# Antibody replacements against a DUF6894 protein

The target is a DUF6894 domain-containing protein from Nitrobacteraceae. Its binding site spans a helical face, neighbouring strands and loops, and the binder is an antibody Fv.

Target sequence: MQKFFFDMKDGVPHRDKVGIEFKTQSEAIDYCKEIVRHFRDESLRDDQDLEISVVNALGREVHRQFVHRQNDDGD

Starting antibody: VH: QVQLVQSGAEVKKPGASVKVSCKAFGYTFTNYVIHWVRQAPGQGLEWVGWIDPKFGPKNYAQKFQGRVTMTRDTSISTAYMELSRLRSDDTAVYYCARSPPIYHSLKIWGQGTMVTVSS VL: DIQMTQSPSSVSASVGDRVTIACRASESLLNGLNWYQQRPGKAPQLLIYAASNLESGVPSRFSGSGSGTDFTLTINSLQPEDFATYYCQQGLGSSVTFGGGTKLEIK

This is the structural model for those sequences.
């Protein structure tokens, strides 16, 4: 089990100090995608700058995704 | 219609364990997080923890670490909370409730399950 | 651990009054704070999500405000059905914390 942190930003950062345990990094990244899906589908927040970062236990960002904007295409 | 239906009331002695079930209806069980929240008689709401049925991650309030286990059976859309080494101050109504992941607004609640711990 | 301080713990008011309930967090929640109403013998019901958004079916006399660490629930022109207990709840991220509750009683 590995711990991952889900930081949020909407111009001002909100750090996840607790984290969530997953078996793999791939599962944590898939969880981030599911979170984004919920925000979009349910219109929970309509902040165009809202962004989620997945950070591992060593403090390294392993994934980043805008909730309402497409990430840069073709990169 | 969307609802959560919990198992019936339980009476336990100190030192025993209790397992409460929460069956989901009217929505895709794996798309939402299930929380457990308790309320002792005359007291406020106390968060116990949550489980995500799709991927299996869970988080427990520090007070319950080592005594609580949250599980689910996706084939019957049911979440479970087991609390061990019961003591009298565990006497409470235990609710399950549904939220989106990470943004925990608890919109749908079960009816509650009274757990009484007495000698 | 995020701590939530809710005040007052109880308030007496009359039908038609305006009531304000406060909730303070030990660290910033952005707007990740929700409000619940609980009538005696019933499960809690979501009133306000994301600090200021009314849940579907909630009367417009309820309003929420605040961001960061300080949040307020306001009930304008109290009705008989509003006499209940109210809870704030932080829930953005990996954990959840409820405030201690505010019991709103008829004067």
């Amino acid at each position: 089990m590995q711990k991952f942190f889900f930081d949020m930003k909407d111009g001002v950062p909100h750090r996840d100090k607790v984290g969530i345990e997953f078996k793999t990094q791939s599962e944590a990244i898939d969880y981030c995608k599911e979170i984004v899906r919920h925000f979009r589908d349910e219109s929970l927040r309509d902040d165009q700058d809202l962004e989620i970062s997945v950070v591992n236990a060593l403090g390294r960002e392993v994934h980043r995704q805008f909730v309402h904007r497409q990430n840069d295409d073709g990169d | 219609q969307v609802q959560l239906v919990q198992s019936g009331a339980e009476v336990k002695k100190p030192g025993a364990s209790v397992k409460v079930s929460c069956k989901a209806f009217g929505y895709t069980f794996t798309n939402y997080v299930i929380h457990w929240v308790r309320q002792a008689p005359g007291q406020g709401l106390e968060w116990v923890g949550w489980i995500d049925p799709k991927f299996g991650p869970k988080n427990y309030a520090q007070k319950f670490q080592g005594r609580v286990t949250m599980t689910r059976d996706t084939s019957i859309s049911t979440a479970y909370m087991e609390l061990s080494r019961l003591r009298s101050d565990d006497t409470a109504v235990y609710y399950c409730a549904r939220s989106p992941p990470i943004y925990h607004s608890l919109k749908i609640w079960g009816q509650g399950t009274m757990v009484t711990v007495s000698s | 651990d995020i701590q939530m301080t809710q005040s007052p713990s109880s308030v007496s008011a009359s039908v038609g009054d305006r009531v304000t309930i406060a909730c303070r967090a030990s660290e910033s929640l952005l707007n990740g704070l929700n409000w619940y109403q609980q009538r005696p013998g019933k499960a809690p019901q979501l009133l306000i999500y994301a600090a200021s958004n009314l849940e579907s079916g909630v009367p417009s006399r309820f309003s929420g405000s605040g961001s960061g660490t300080d949040f307020t629930l306001t009930i304008n022109s109290l009705q008989p059905e509003d006499f209940a207990t109210y809870y704030c709840q932080q829930g953005l991220g990996s954990s959840v914390t409820f405030g201690g509750g505010t019991k709103l009683e008829i004067k």

The target's helical face includes Y31, E34, I35 and H38, its strands F6, I20 and F22, and its loops H14, V18 and L44. Numbering is sequential along each chain. Every structure and effect described here is a computer prediction, not a measurement. Each candidate is compared with the parent sequence, the best design up to that point.

## Heavy-chain Y32N

Heavy-chain Y32, in CDR-H1, rests against target H38 and E42 and hydrogen-bonds to the latter. Does asparagine improve binding?

No, it is predicted to be roughly neutral, and the parent sequence stays. The shorter side chain only grazes both residues, suggesting that the tyrosine's contacts contribute little.

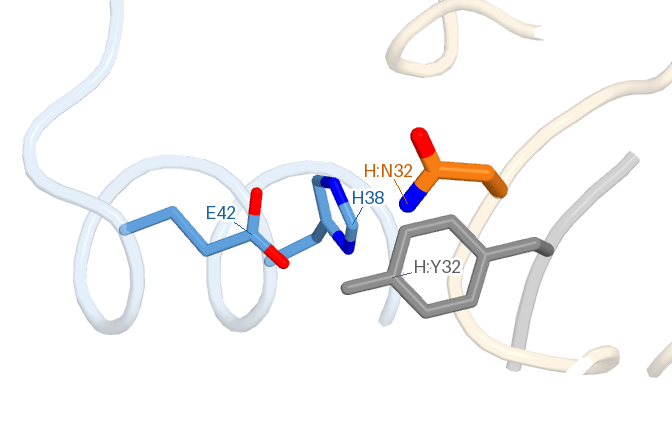
Heavy-chain Y32N beside target H38 and E42, with the old side chain gray, the new one orange and target residues blue. The close-ups each come from a single predicted structure, whose polar contacts are dashed; the text counts only contacts that most of the models share.

## Heavy-chain P101Y

Heavy-chain P101, in CDR-H3, nestles against target Y31, I35 and H38. Does tyrosine loosen the antibody's hold?

Yes, the predicted hold is reduced, so proline stays. The tyrosine cannot be placed reliably. It may be too bulky, or the loop may need proline's rigidity.

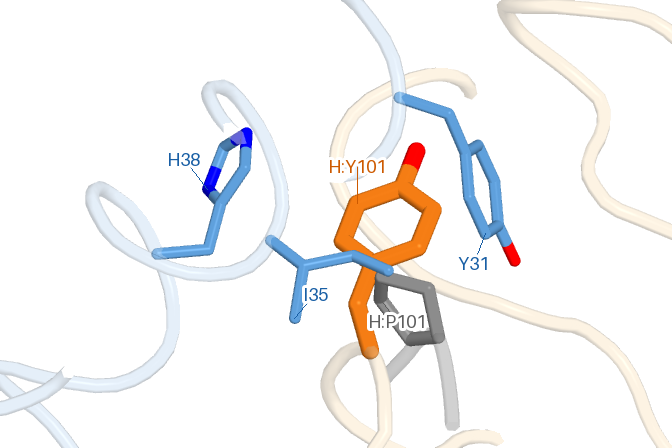
Heavy-chain P101Y with target Y31, I35 and H38.

## Light-chain Y49A

Light-chain Y49, a framework residue, just brushes target L44. Assume alanine takes its place: is binding predicted to drop?

No, it is predicted to stay level, and tyrosine is kept. Alanine's contact with L44 is also faint, so there is probably little to lose.

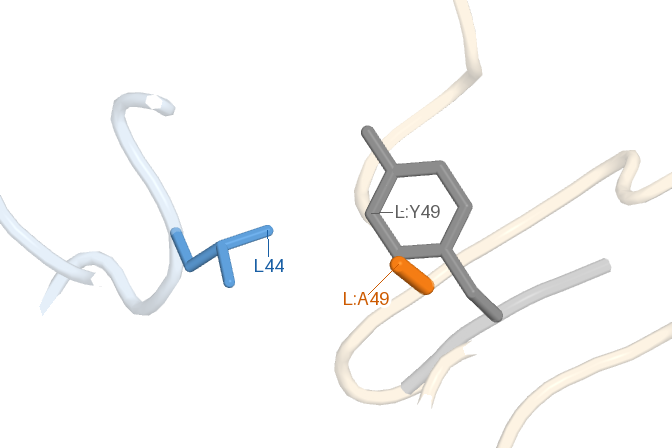
Light-chain Y49A with target L44.

## Heavy-chain I102M

Heavy-chain I102, in CDR-H3, lies against target F6 and I35. Is binding gained or reduced with methionine?

Gained, in the prediction, and this candidate becomes the parent sequence. Methionine meets the same residues, so the contacts alone do not explain the gain. Its flexible, unbranched chain may fit this hydrophobic patch more comfortably.

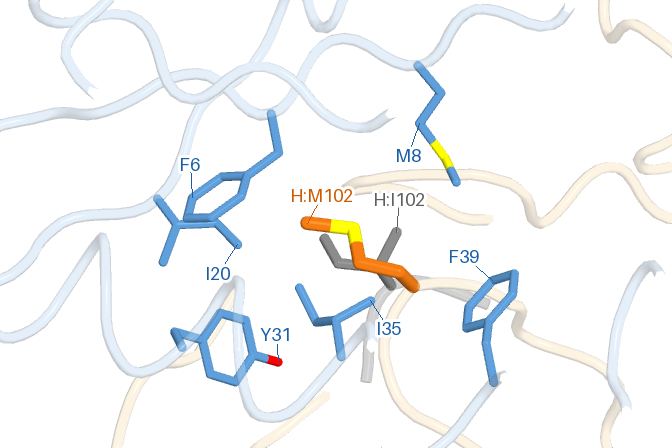
Heavy-chain I102M with target F6, M8, I35 and F39.

## Light-chain S94I

Light-chain S94, in CDR-L3, hydrogen-bonds to target D16 and touches V18. Is there any binding benefit from isoleucine?

Neither benefit nor harm is predicted, and serine stays. Isoleucine leans on target D16, V18 and I20, perhaps offsetting the lost hydrogen bond with extra packing.

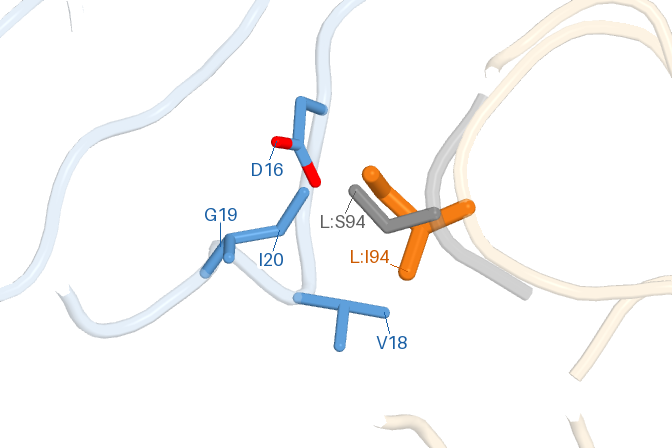
Light-chain S94I with target D16, V18 and I20.

## Heavy-chain P57F

Heavy-chain P57, in CDR-H2, sits on the target's strand residues I20 and F22. Does phenylalanine improve binding?

No, it makes predicted binding worse and is set aside. The ring keeps both contacts and reaches target Y31, while heavy-chain M102 picks up target I20. Added contacts do not account for a loss, but accommodating the ring may strain the loop.

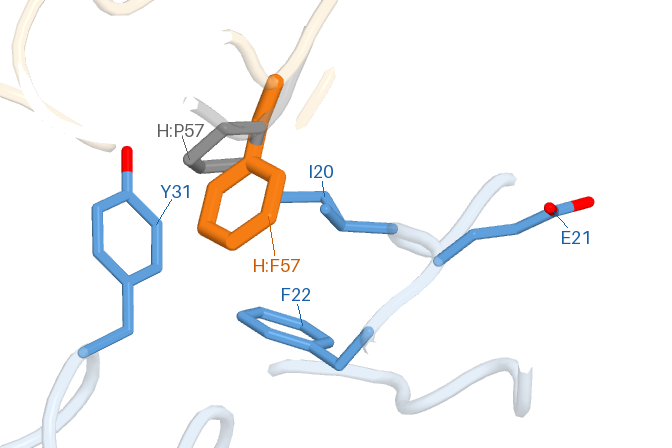
Heavy-chain P57F with target I20, F22 and Y31.

## Heavy-chain D52F

Heavy-chain D52, in CDR-H2, touches and hydrogen-bonds to target Y31. Does phenylalanine weaken the hold?

No, the predicted hold becomes far firmer, and D52F joins I102M in the parent sequence. The ring lies against target Y31 and E34. Heavy-chain F55 gains target E27, while heavy-chain P57 loses target I20 and light-chain L30 loses target V12. The gain plausibly comes from covering the target's tyrosine with an aromatic ring and removing a negative charge near its E34.

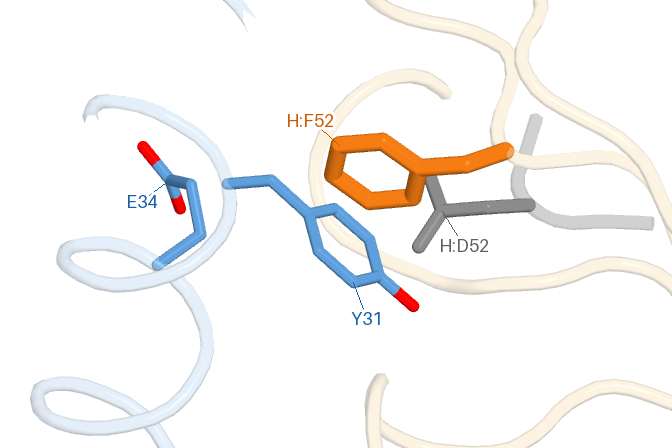
Heavy-chain D52F with target Y31 and E34.

## Heavy-chain F55Y

Heavy-chain F55, in CDR-H2, lies along target E27 and D30. Suppose it becomes tyrosine: is binding expected to fall?

No, it is expected to stay level, so phenylalanine remains. Tyrosine keeps both contacts and hydrogen-bonds to D30. Heavy-chain K54 gains a salt bridge to target D30 and heavy-chain P57 regains target I20, but light-chain S28 loses a backbone hydrogen bond to target H14. The new polar bonds may merely replace bonds to water.

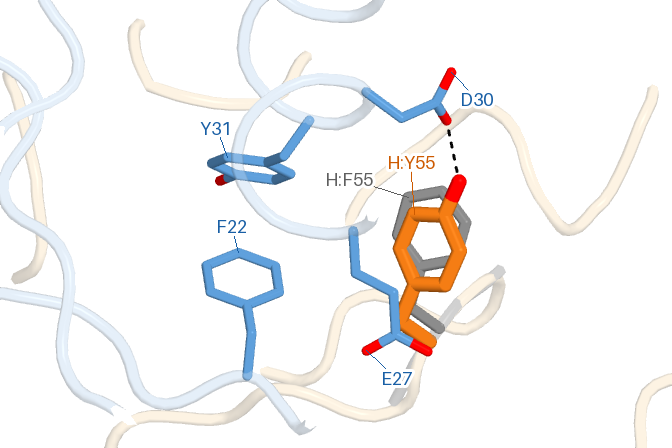
Heavy-chain F55Y with target E27, D30 and Y31.

## Heavy-chain N59S

Heavy-chain N59, in CDR-H2, hydrogen-bonds to the backbone of target G19. Is binding gained or reduced with serine?

Neither, by prediction, and asparagine stays. Serine makes no lasting contact, and light-chain N31 loses its hydrogen bond to target R45. Both bonds appear dispensable.

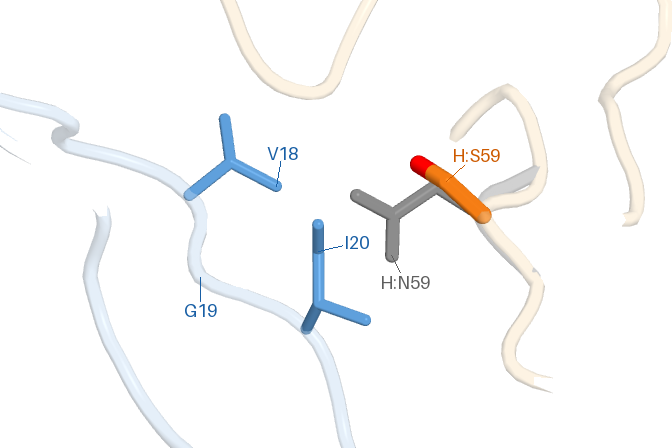
Heavy-chain N59S with target V18, G19 and I20.

## Light-chain Y49L

In the current parent sequence, light-chain Y49 rests on target L44. Any binding benefit from leucine?

None is predicted, nor any harm, so tyrosine remains. Leucine only skims L44, and light-chain S28 loses its backbone bond to target H14. As with alanine, the ring seems unnecessary.

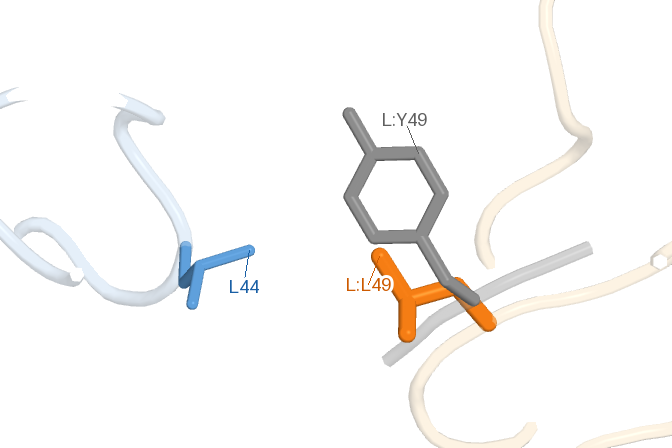
Light-chain Y49L with target L44.

## Heavy-chain Y32N, alongside D52F/I102M

Heavy-chain Y32 now leans on target H38. Does asparagine improve binding in this setting?

No, it is again computed to be roughly neutral and is not kept. Asparagine scarcely reaches H38. Heavy-chain K54 gains a salt bridge to target D30, while light-chain N31 loses its bond to target R45. The tyrosine again looks like a minor contributor.

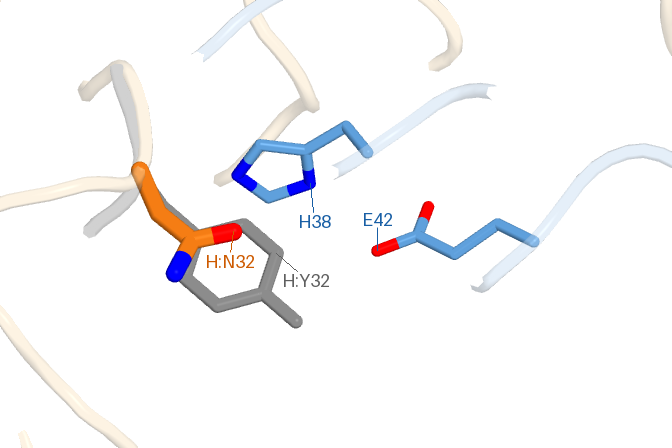
Heavy-chain Y32N with target H38 and E42.

## Heavy-chain F52H

Heavy-chain F52 covers target Y31 and E34. Does histidine reduce the antibody's hold?

Yes, the modelled hold weakens, and phenylalanine stays. Histidine still meets Y31 and hydrogen-bonds to E34. Heavy-chain P57 regains target I20, and light-chain S28 loses its bond to target H14. A hydrogen bond apparently cannot substitute for the larger nonpolar ring.

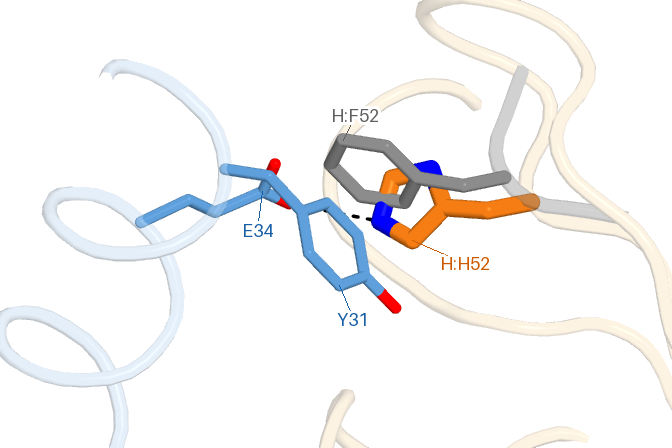
Heavy-chain F52H with target Y31 and E34.

## Light-chain L29F

Light-chain L29, in CDR-L1, makes only glancing contact with target H14. If phenylalanine is introduced, is binding predicted to drop?

No, it is predicted to rise, and L29F enters the parent sequence. The ring also just grazes H14, but its surroundings shift. Light-chain L30 gains target D10, and light-chain N31 switches to a backbone hydrogen bond with target R45. Light-chain S28 loses its bond to target H14, light-chain Y49 leaves target L44, and heavy-chain K54 nears the like-charged target R37. The benefit is probably indirect, perhaps through a reshaped loop.

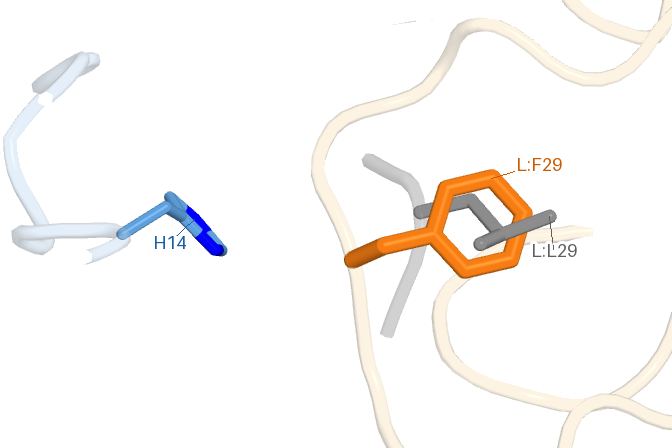
Light-chain L29F with target H14.

## Heavy-chain F52L

Heavy-chain F52 still lies against target Y31 and E34. Is binding gained or reduced with leucine?

Reduced, in the prediction, so phenylalanine is retained. Leucine touches Y31 but not E34, and light-chain N31 loses its backbone bond to target R45. Taken with aspartate and histidine, this suggests that the position needs a broad ring as well as nonpolar character.

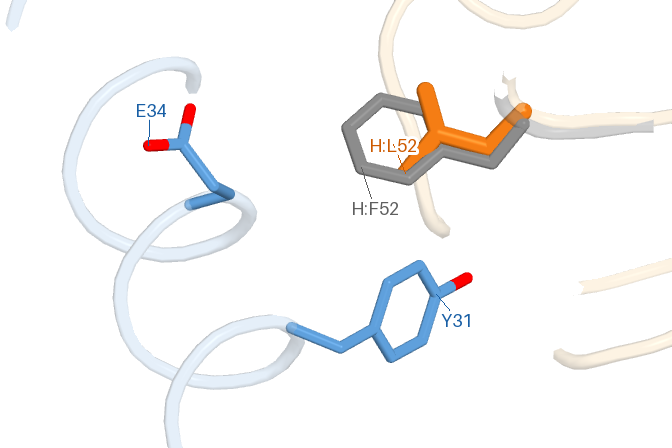
Heavy-chain F52L with target Y31 and E34.

## Heavy-chain K54N

Heavy-chain K54, in CDR-H2, forms a salt bridge with target E34 but sits near the positive target R37. Any binding benefit from asparagine?

No benefit or harm is expected, and lysine stays. Asparagine has no consistent partner, while light-chain S95 gains target V18. Losing an attraction and a repulsion together may cancel out.

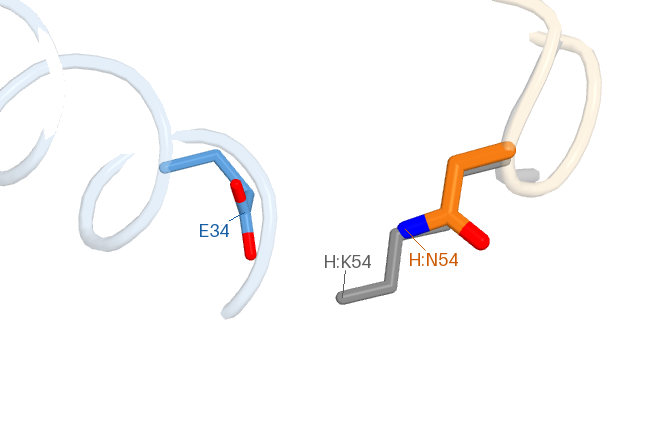
Heavy-chain K54N with target E34.

## Heavy-chain N59H

Heavy-chain N59 retains its hydrogen bond to the target's G19 backbone. Does histidine improve binding?

No, the predicted effect is about neutral, and the parent sequence stands. Histidine trades the bond for contact with target V18. As with serine, that bond seems to matter little.

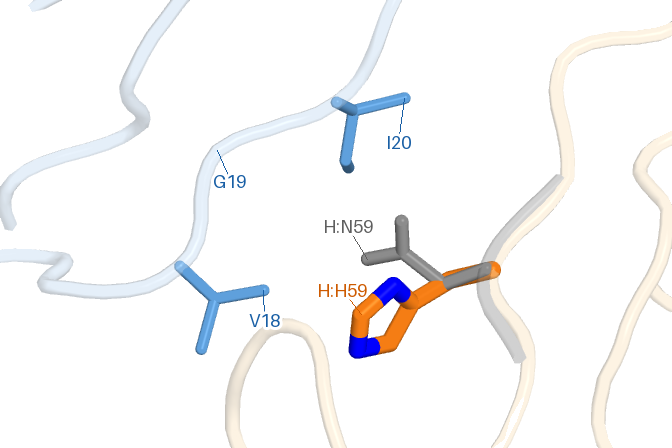
Heavy-chain N59H with target V18, G19 and I20.

## Heavy-chain P57S

Heavy-chain P57 now rests on target F22. Does serine loosen the hold?

No, the predicted hold is essentially unaffected, and proline is kept. Serine also touches F22, though light-chain S94 loses target I20. Since phenylalanine fares worse here, small size may matter more than proline's rigidity.

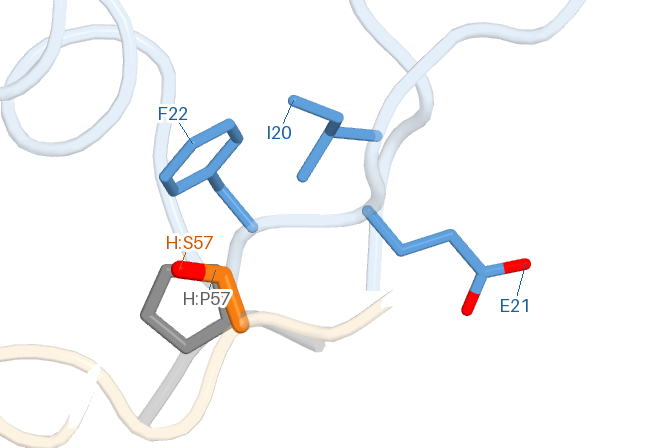
Heavy-chain P57S with target I20, E21 and F22.

## Light-chain N31P

Light-chain N31, in CDR-L1, makes a backbone hydrogen bond with target R45. Assume proline replaces it: is binding predicted to fall?

No, it is predicted to stay level, and asparagine remains. Proline presses against R45 instead, and heavy-chain K54 is no longer close to target R37. These changes may compensate for the lost bond.

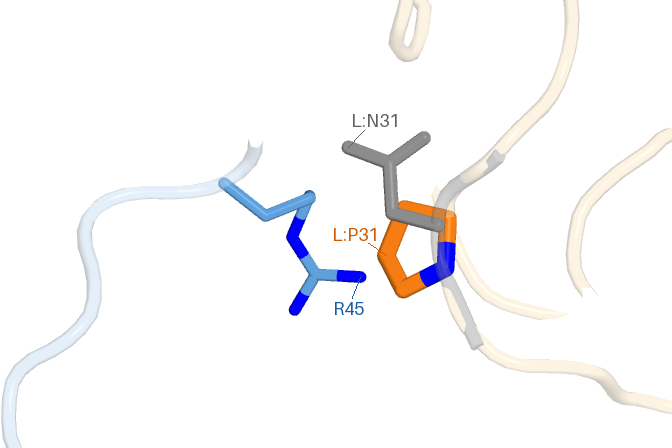
Light-chain N31P with target R45.

## Heavy-chain D52F/I102M with light-chain L29F

This combination ranks best overall. It is predicted to bind far better than the starting antibody, and its interface is modelled with confidence.

Final antibody: VH: QVQLVQSGAEVKKPGASVKVSCKAFGYTFTNYVIHWVRQAPGQGLEWVGWIFPKFGPKNYAQKFQGRVTMTRDTSISTAYMELSRLRSDDTAVYYCARSPPMYHSLKIWGQGTMVTVSS VL: DIQMTQSPSSVSASVGDRVTIACRASESFLNGLNWYQQRPGKAPQLLIYAASNLESGVPSRFSGSGSGTDFTLTINSLQPEDFATYYCQQGLGSSVTFGGGTKLEIK

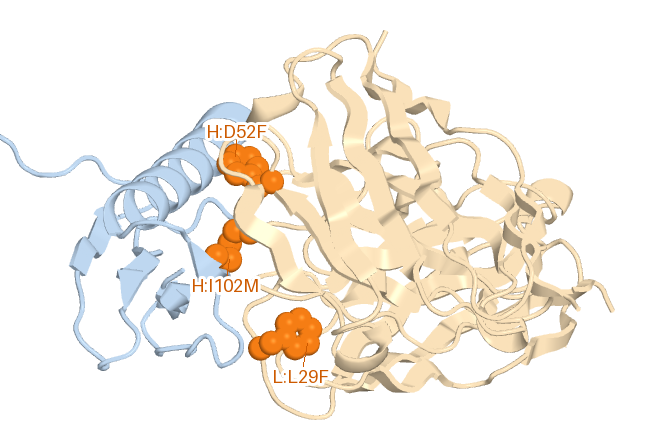
The final complex, with the target pale blue, the antibody pale orange and side chains that differ from the start as orange spheres.

## What does this target want from a binder?

The predictions favor a closely fitted nonpolar centre. Heavy-chain position 52 does best with phenylalanine against target Y31 and E34. At heavy-chain 102, flexible methionine is preferred to isoleucine, and in the final model it reaches target F6, M8, I35 and F39. Compact heavy-chain P101 sits against the helix. Heavy-chain P100 and Y103 extend the packing to target L44, though neither is varied. Phenylalanine at light-chain 29 seems to help indirectly.

The predictions are largely indifferent to the single replacements tried at heavy-chain 32, 54, 55 and 59 and light-chain 31, 49 and 94, even when polar bonds come or go. They disfavor bulky aromatic rings at heavy-chain 57 and 101, and charged, polar or smaller aliphatic side chains at heavy-chain 52.